Nanobody design against a Thermotogota cupin type-2 domain-containing protein

Target sequence: MKKVNMKELPVIFQKEGIKAKRIYDREAAQANIITIEPGYTLPLHTVPVDIFMFVLEGKGRFTIGDECFELTKHELIEGPKDVPHGIENTGNDPLKVLVVKTPRG

Starting nanobody, numbered sequentially along the chain: QVQLQESGGGLVQAGDSLRLSCTTSGSTFRYSGVGWFRQAPGEEREFGASITNNGVTVYADSVKGRFTISRDNAKNTVYLQMNSLKAEDTAVYYCAAIRDLFSVQASDIDYWGQGTQVTVSS

Computed backbone of the complex, before any changes:
């Protein structure tokens, strides 16, 4: 069994203002840390499995379908499969969000 | 399950353009878009570009600015417009069903097309 430090993991996705690191990747679940810089938005998209999202740092506006929610550190929101979701960094600091897919899909 | 069929490959000269097509059929239930990967001889399949069902695009640095991915939902078809082709673009091009916009590694892909050869001569 091996400890994982996210600072040592590679960025697996980078698009203007948005980075992702994959911290766990098993058939039962996949976990990514998404970092969004101030003023940037992870655009609305769908995934074919249920997810949950947990704010590690910062604050943001989370869009789930037609609803919007403001979340800050230590708050969690679910993203149902096939429902569009997106994340806007509404703060002045980087927004870090743990996003978990169960199953990995 | 989902089936993907590429078309449009061929032999072209450096500097030319070529458009690839990927038509999807069957169940697309678990997939959020289509990606294009390529494999040069002796290499691993590498990510080129992807587009989600709602139009979000991602490009590898090596093709950004030269390749454009687009989709026609009415035809269940995704296009890869390849401009300013170079010899190093020579590869078999595969379309793939992606699960989300982060699906940029070959290990993320369950379903591939059969591939279409693109050869760029100098």

All structures and binding outcomes here come from computational prediction, and none has been measured in an experiment.

Round 1 makes the replacements Arg99Leu, Asp100Glu and Val104Pro in the nanobody's CDR3, and the variant is expected to be a weaker binder than the starting design. Neither can be placed reliably on the target, so there are no contacts to explain the difference. The starting design remains the parent.

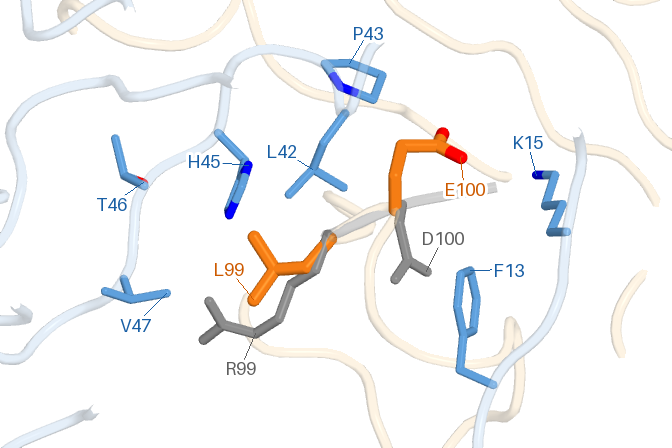
Asp100Glu and Arg99Leu near target His45, Thr46 and Val47, with the old binder laid onto the new pose; old side chains are gray, new ones orange and target residues blue. Throughout, dashed lines are the polar contacts of just the one model drawn; a bond that most other predictions lack is treated as absent in the text.

Round 2 tries Asn54His in CDR2, with no real change in expected binding. The binding mode is uncertain with either side chain, so this says little about what the position needs. The parent stays as it is.

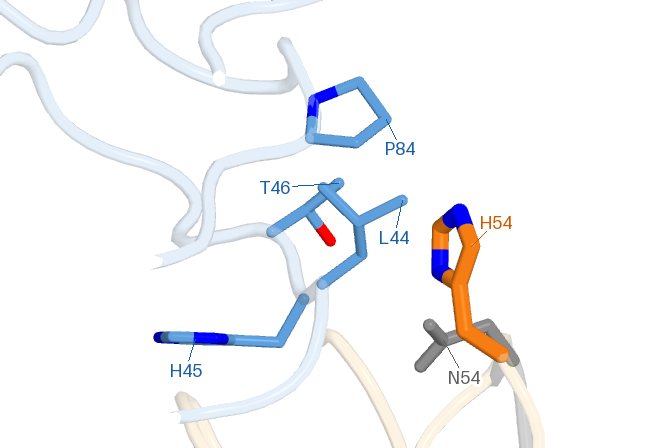
Asn54His with target Leu44, His45 and Thr46.

Round 3 pairs Val104Thr with Gln105Leu in CDR3, giving what is expected to be a much stronger binder. A well-defined complex now appears, in which the binder's Thr104 hydrogen bonds to the backbone of target Ile12 and its Leu105 rests against the same residue. Threonine is about the size of valine but adds a hydroxyl, while leucine offers a nonpolar surface suited to isoleucine. Either or both may anchor the loop, and both go into the new parent.

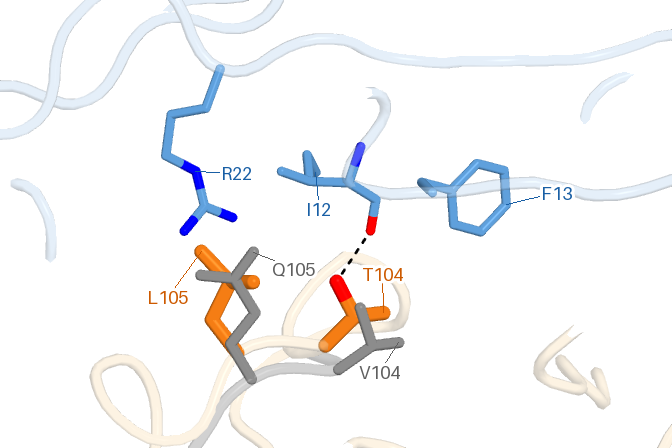
Val104Thr and Gln105Leu with target Ile12, Phe13 and Arg22.

In round 4, Arg30Thr in CDR1 comes with Phe102Ala and Asp108Pro in CDR3, and the result is expected to bind far more weakly. In the parent, Arg30 only grazes target Pro48, but Phe102 sits against target Phe13, Ala20, Ile34 and Leu42 and makes a backbone hydrogen bond to target Arg22. The binder's Asp108 forms a salt bridge with that arginine. The variant has no dependable placement, plausibly because it gives up both nonpolar bulk and a charge pair, and it is dropped.

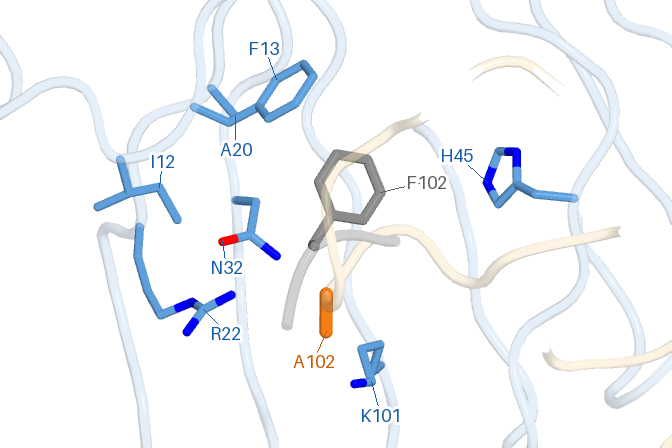
Phe102Ala with target Phe13, Ala20, Arg22 and Asn32.

Round 5 makes Val58Ile in CDR2, and a much weaker binder is expected. Both side chains lie against target Phe13, so the contacts do not explain the loss. There may be too little room for the extra carbon. Valine stays.

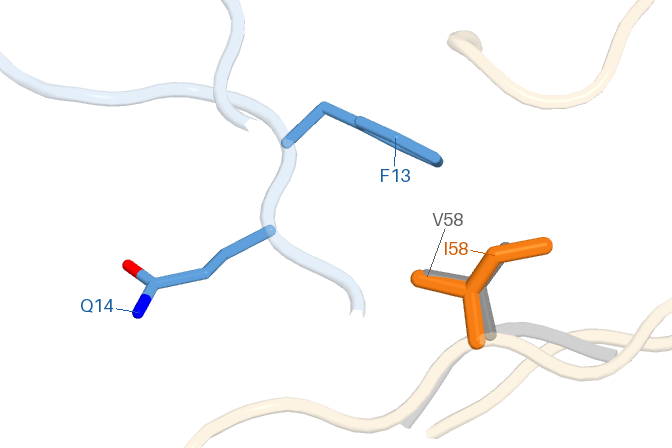
Val58Ile with target Phe13 and Gln14.

Phe102His, in round 6, is also expected to weaken binding greatly. Histidine keeps a ring in this CDR3 position, yet the complex is no longer predicted with confidence. Its polar nitrogens are probably a poor match for the nonpolar patch of target Phe13, Ala20, Ile34 and Leu42 that phenylalanine covers. The parent is unchanged.

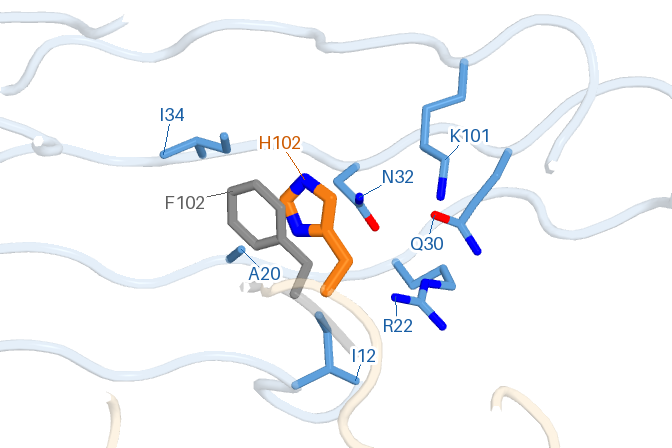
Phe102His laid onto the parent's pose, with target Ala20, Arg22, Asn32 and Ile34.

Round 7 combines Arg30Gly, Asp100Leu and Asp108Leu, and is expected to yield a far weaker binder. The parent's Asp100 touches target Val47 and forms a salt bridge with target Lys101, while its Asp108 pairs with target Arg22. Leucine can make neither ionic contact, and the variant finds no settled position. The lost charges seem a likelier cause than the loss of Arg30's marginal contact, though the replacements are not tested separately. None is carried forward.

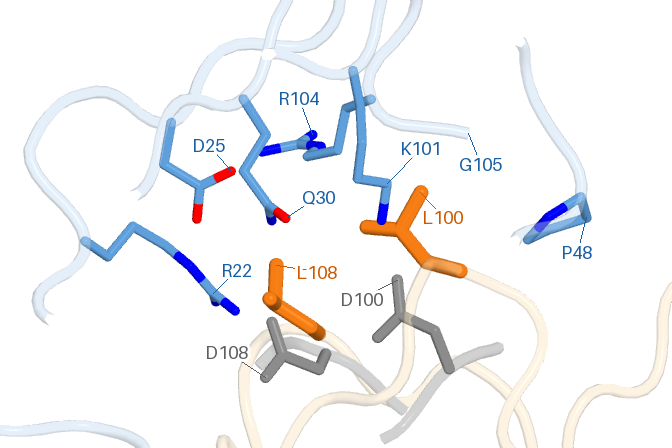
Asp100Leu and Asp108Leu laid onto the parent's pose, with target Arg22, Asp25 and Lys101.

With Leu101Asn and Asp108Thr in CDR3, round 8 is expected to be a much weaker binder too. The binder's Leu101 lies against the rings of target Phe13 and His45, where a small polar amide would offer less nonpolar contact. Threonine at 108 removes the charge facing target Arg22. Either could explain why the predicted complex becomes unreliable, and the pair is discarded.

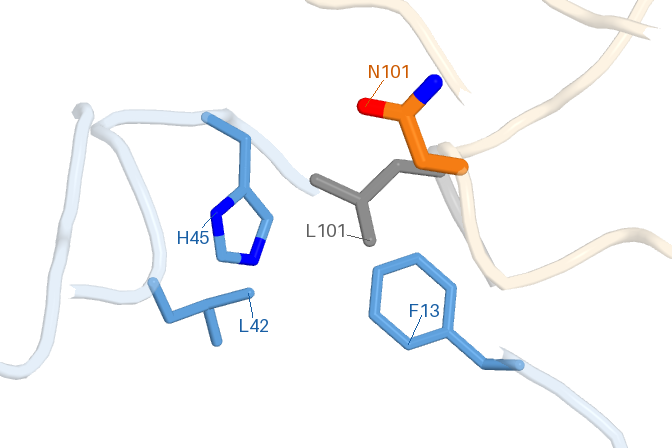
Leu101Asn laid onto the parent's pose, with target Phe13, Leu42 and His45.

Round 9 introduces Asn54Tyr in CDR2, and expected binding falls sharply. The parent's Asn54 hydrogen bonds to the backbone of Leu44 in a target loop, whereas the variant cannot be positioned with any certainty. Tyrosine is probably too large to reproduce that close polar contact. Histidine made no difference in round 2, but that design had no defined interface to disturb. Asn54 is retained.

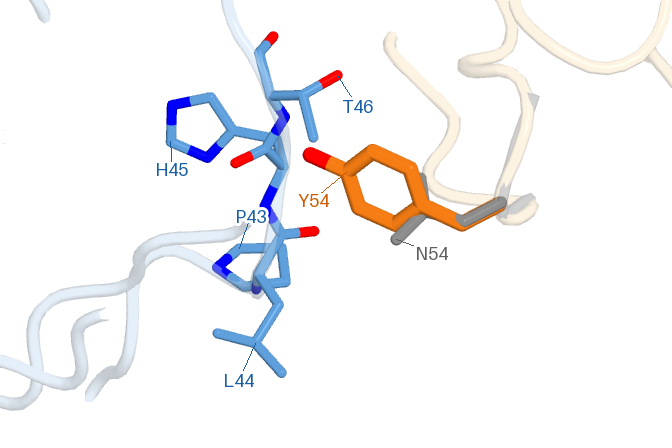
Asn54Tyr laid onto the parent's pose, with target Pro43, Leu44, His45 and Thr46.

Round 10 tests Phe102Leu, which is expected to make a stronger binder. Leucine keeps the contact with target Phe13 and the backbone hydrogen bond to target Arg22, and touches target Asn32 in place of Ala20, Ile34 and Leu42. The contacts alone do not account for the gain. Taken with the histidine result, it suggests that nonpolar character and fit matter more here than a ring. This variant becomes the parent.

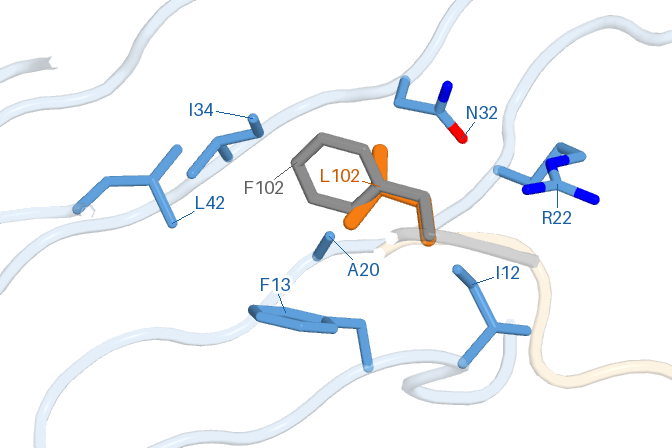
Phe102Leu with target Phe13, Ala20, Arg22, Asn32, Ile34 and Leu42.

Round 11 makes Tyr59Arg in the CDR2 region, and a weaker binder is expected. Both residues merely brush target Gln14, so the added positive charge finds no partner and the contacts offer no clear reason for the decline. Tyrosine is kept.

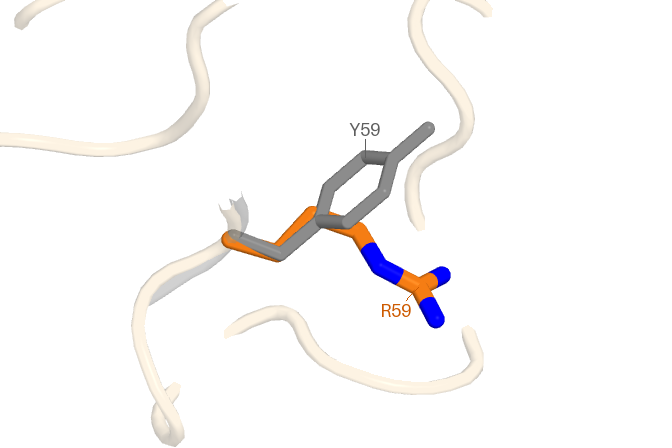
Tyr59Arg, with no target residue close enough to be drawn.

Round 12 brings together Arg30Gly in CDR1 and Arg99Pro and Ala106Pro in CDR3, and the variant is expected to be a stronger binder. Residue 30 stays in faint contact with target Pro48. Arg99 lies against target Gly105 in the parent, while Pro99 only skims target Pro48 and Lys101, and neither residue at 106 has a lasting target contact. The gains appear elsewhere, as the binder's Asp100 picks up contact with target Val47 and its Asp108 adds a salt bridge to target Arg104.

The prolines may stiffen CDR3 in a useful shape, and removing the arginines may ease the approach to a positively charged part of the target. No single replacement can be credited, and all three enter the parent.

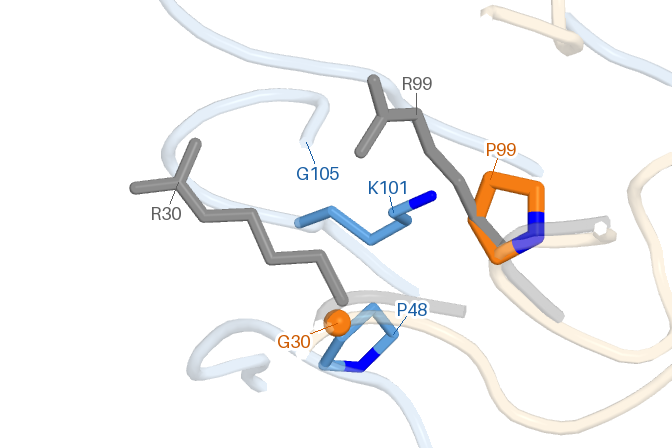
Arg99Pro and Arg30Gly with target Pro48, Lys101 and Gly105.

In round 13, Val56Glu and Thr57Gly in CDR2 accompany Leu102Ile in CDR3, for what is expected to be a far weaker binder. Glu56 turns valine's nonpolar contact with target Lys15 into a salt bridge and still touches target Pro43, and Gly57 keeps the backbone hydrogen bond to Lys15. Ile102 still meets target Phe13 and Asn32 but loses the backbone hydrogen bond to Arg22.

The whole nanobody also shifts, so that its Asn54 no longer bonds to target Leu44, nor its Asp108 to target Arg104. Glycine's flexibility or isoleucine's branching near the backbone could contribute, and the new salt bridge apparently does not compensate. The parent stands.

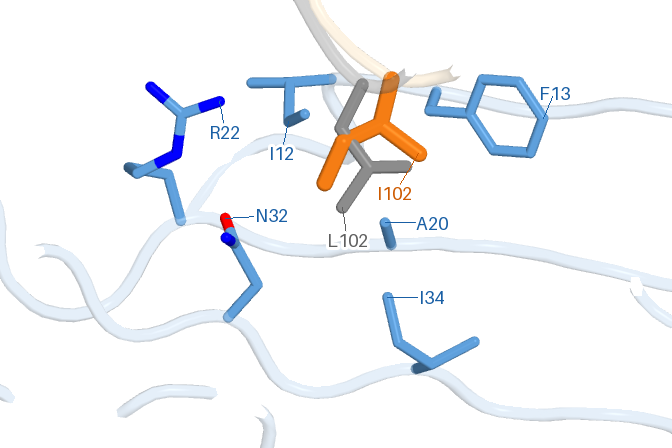
Leu102Ile with target Phe13, Arg22 and Asn32.

Gly30Leu, Asp100Asn and Asp108Gly make up round 14, which is expected to bind much more weakly. Asparagine has nearly the shape of aspartate but no charge to offer target Lys101, and glycine has no side chain to reach target Arg22 and Arg104. Leucine adds bulk where the parent hardly meets target Pro48. The placement becomes uncertain, which fits a role for the aspartates without proving it, and the set is dropped.

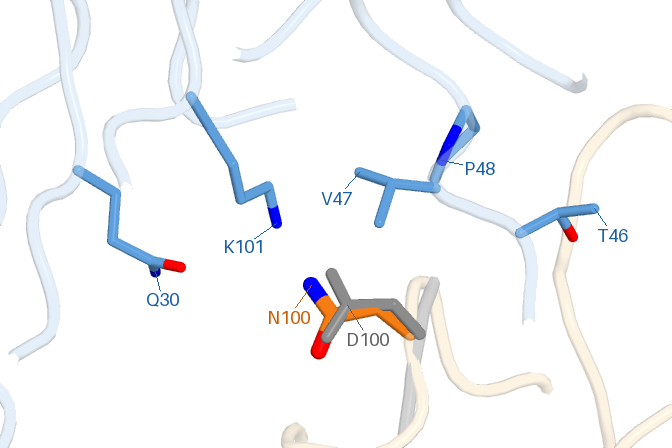
Asp100Asn laid onto the parent's pose, with target Val47, Pro48 and Lys101.

Round 15 makes Leu101Phe in CDR3, and the expectation is a much weaker binder. The parent's leucine nestles against target Phe13, Leu42 and His45, while the variant has no trustworthy binding mode. Phenylalanine is nonpolar too, so its size and flat, rigid shape are the likely problem. Leu101 stays.

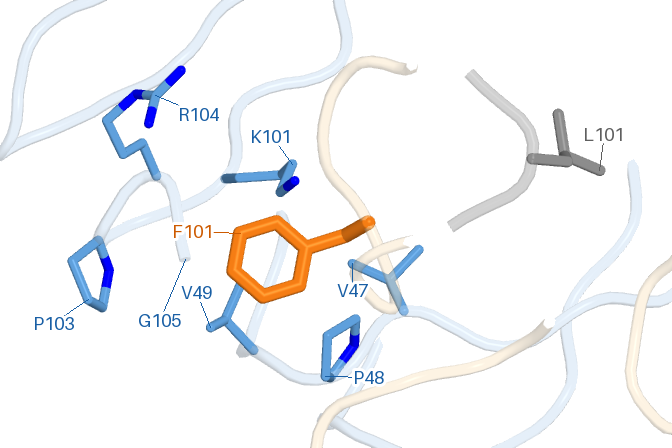
Leu101Phe laid onto the parent's pose, with target Val47, Pro48, Lys101 and Arg104.

Round 16 combines Ser32Thr in CDR1 with Asp108Gln in CDR3, and is expected to be far weaker as a binder. Ser32 has only a glancing contact with target Thr46. Glutamine at 108 would relieve the repulsion from nearby target Asp25 but cannot form the salt bridges to target Arg22 and Arg104. That trade may be why the complex is no longer well defined, although the threonine could also contribute. Neither is kept.

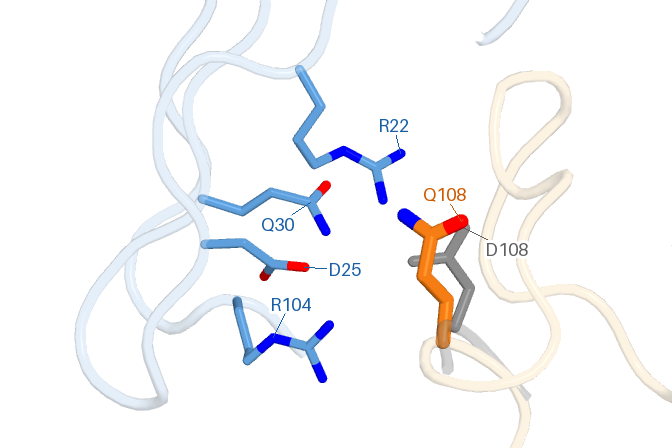
Asp108Gln laid onto the parent's pose, with target Arg22, Asp25 and Arg104.

The best design overall comes from round 12 and carries Arg30Gly, Arg99Pro, Phe102Leu, Val104Thr, Gln105Leu and Ala106Pro. It is expected to be a much stronger binder than the starting nanobody, and its interface is predicted with confidence.

Final sequence: QVQLQESGGGLVQAGDSLRLSCTTSGSTFGYSGVGWFRQAPGEEREFGASITNNGVTVYADSVKGRFTISRDNAKNTVYLQMNSLKAEDTAVYYCAAIPDLLSTLPSDIDYWGQGTQVTVSS

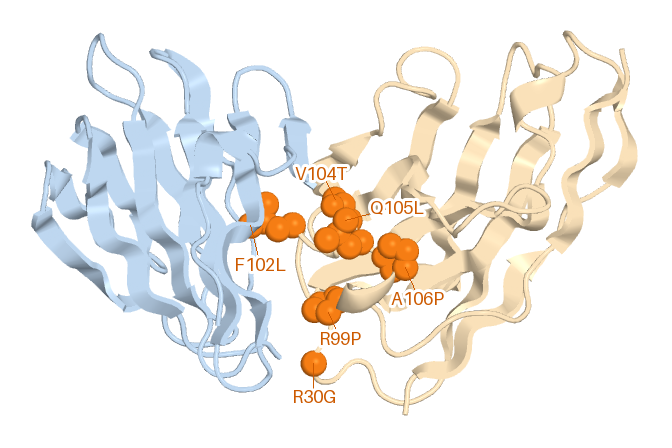
The whole final complex, with the target in pale blue, the binder in pale orange and side chains that differ from the start as orange spheres.

The predictions favor a binder that surrounds target Phe13 with medium-sized nonpolar side chains, namely Val58, Leu101 and Leu102, with Thr104 and Leu105 supplying a hydrogen bond and nonpolar contact at target Ile12. In CDR2, they favor a compact Asn54 bonded to the backbone of target Leu44, with Val56 and Thr57 beside target Lys15. They also favor acidic residues at binder positions 100 and 108, with aspartates facing target Lys101 and the target's Arg22 and Arg104 respectively, although these were only ever replaced alongside other residues. Gly30, Pro99 and Pro106 are favored as a set, despite little direct contact.

The predictions argue against larger side chains at binder positions 58 and 101, tyrosine at 54, a polar ring at 102, and combinations that remove either aspartate's charge or gain a salt bridge while displacing the rest of the interface.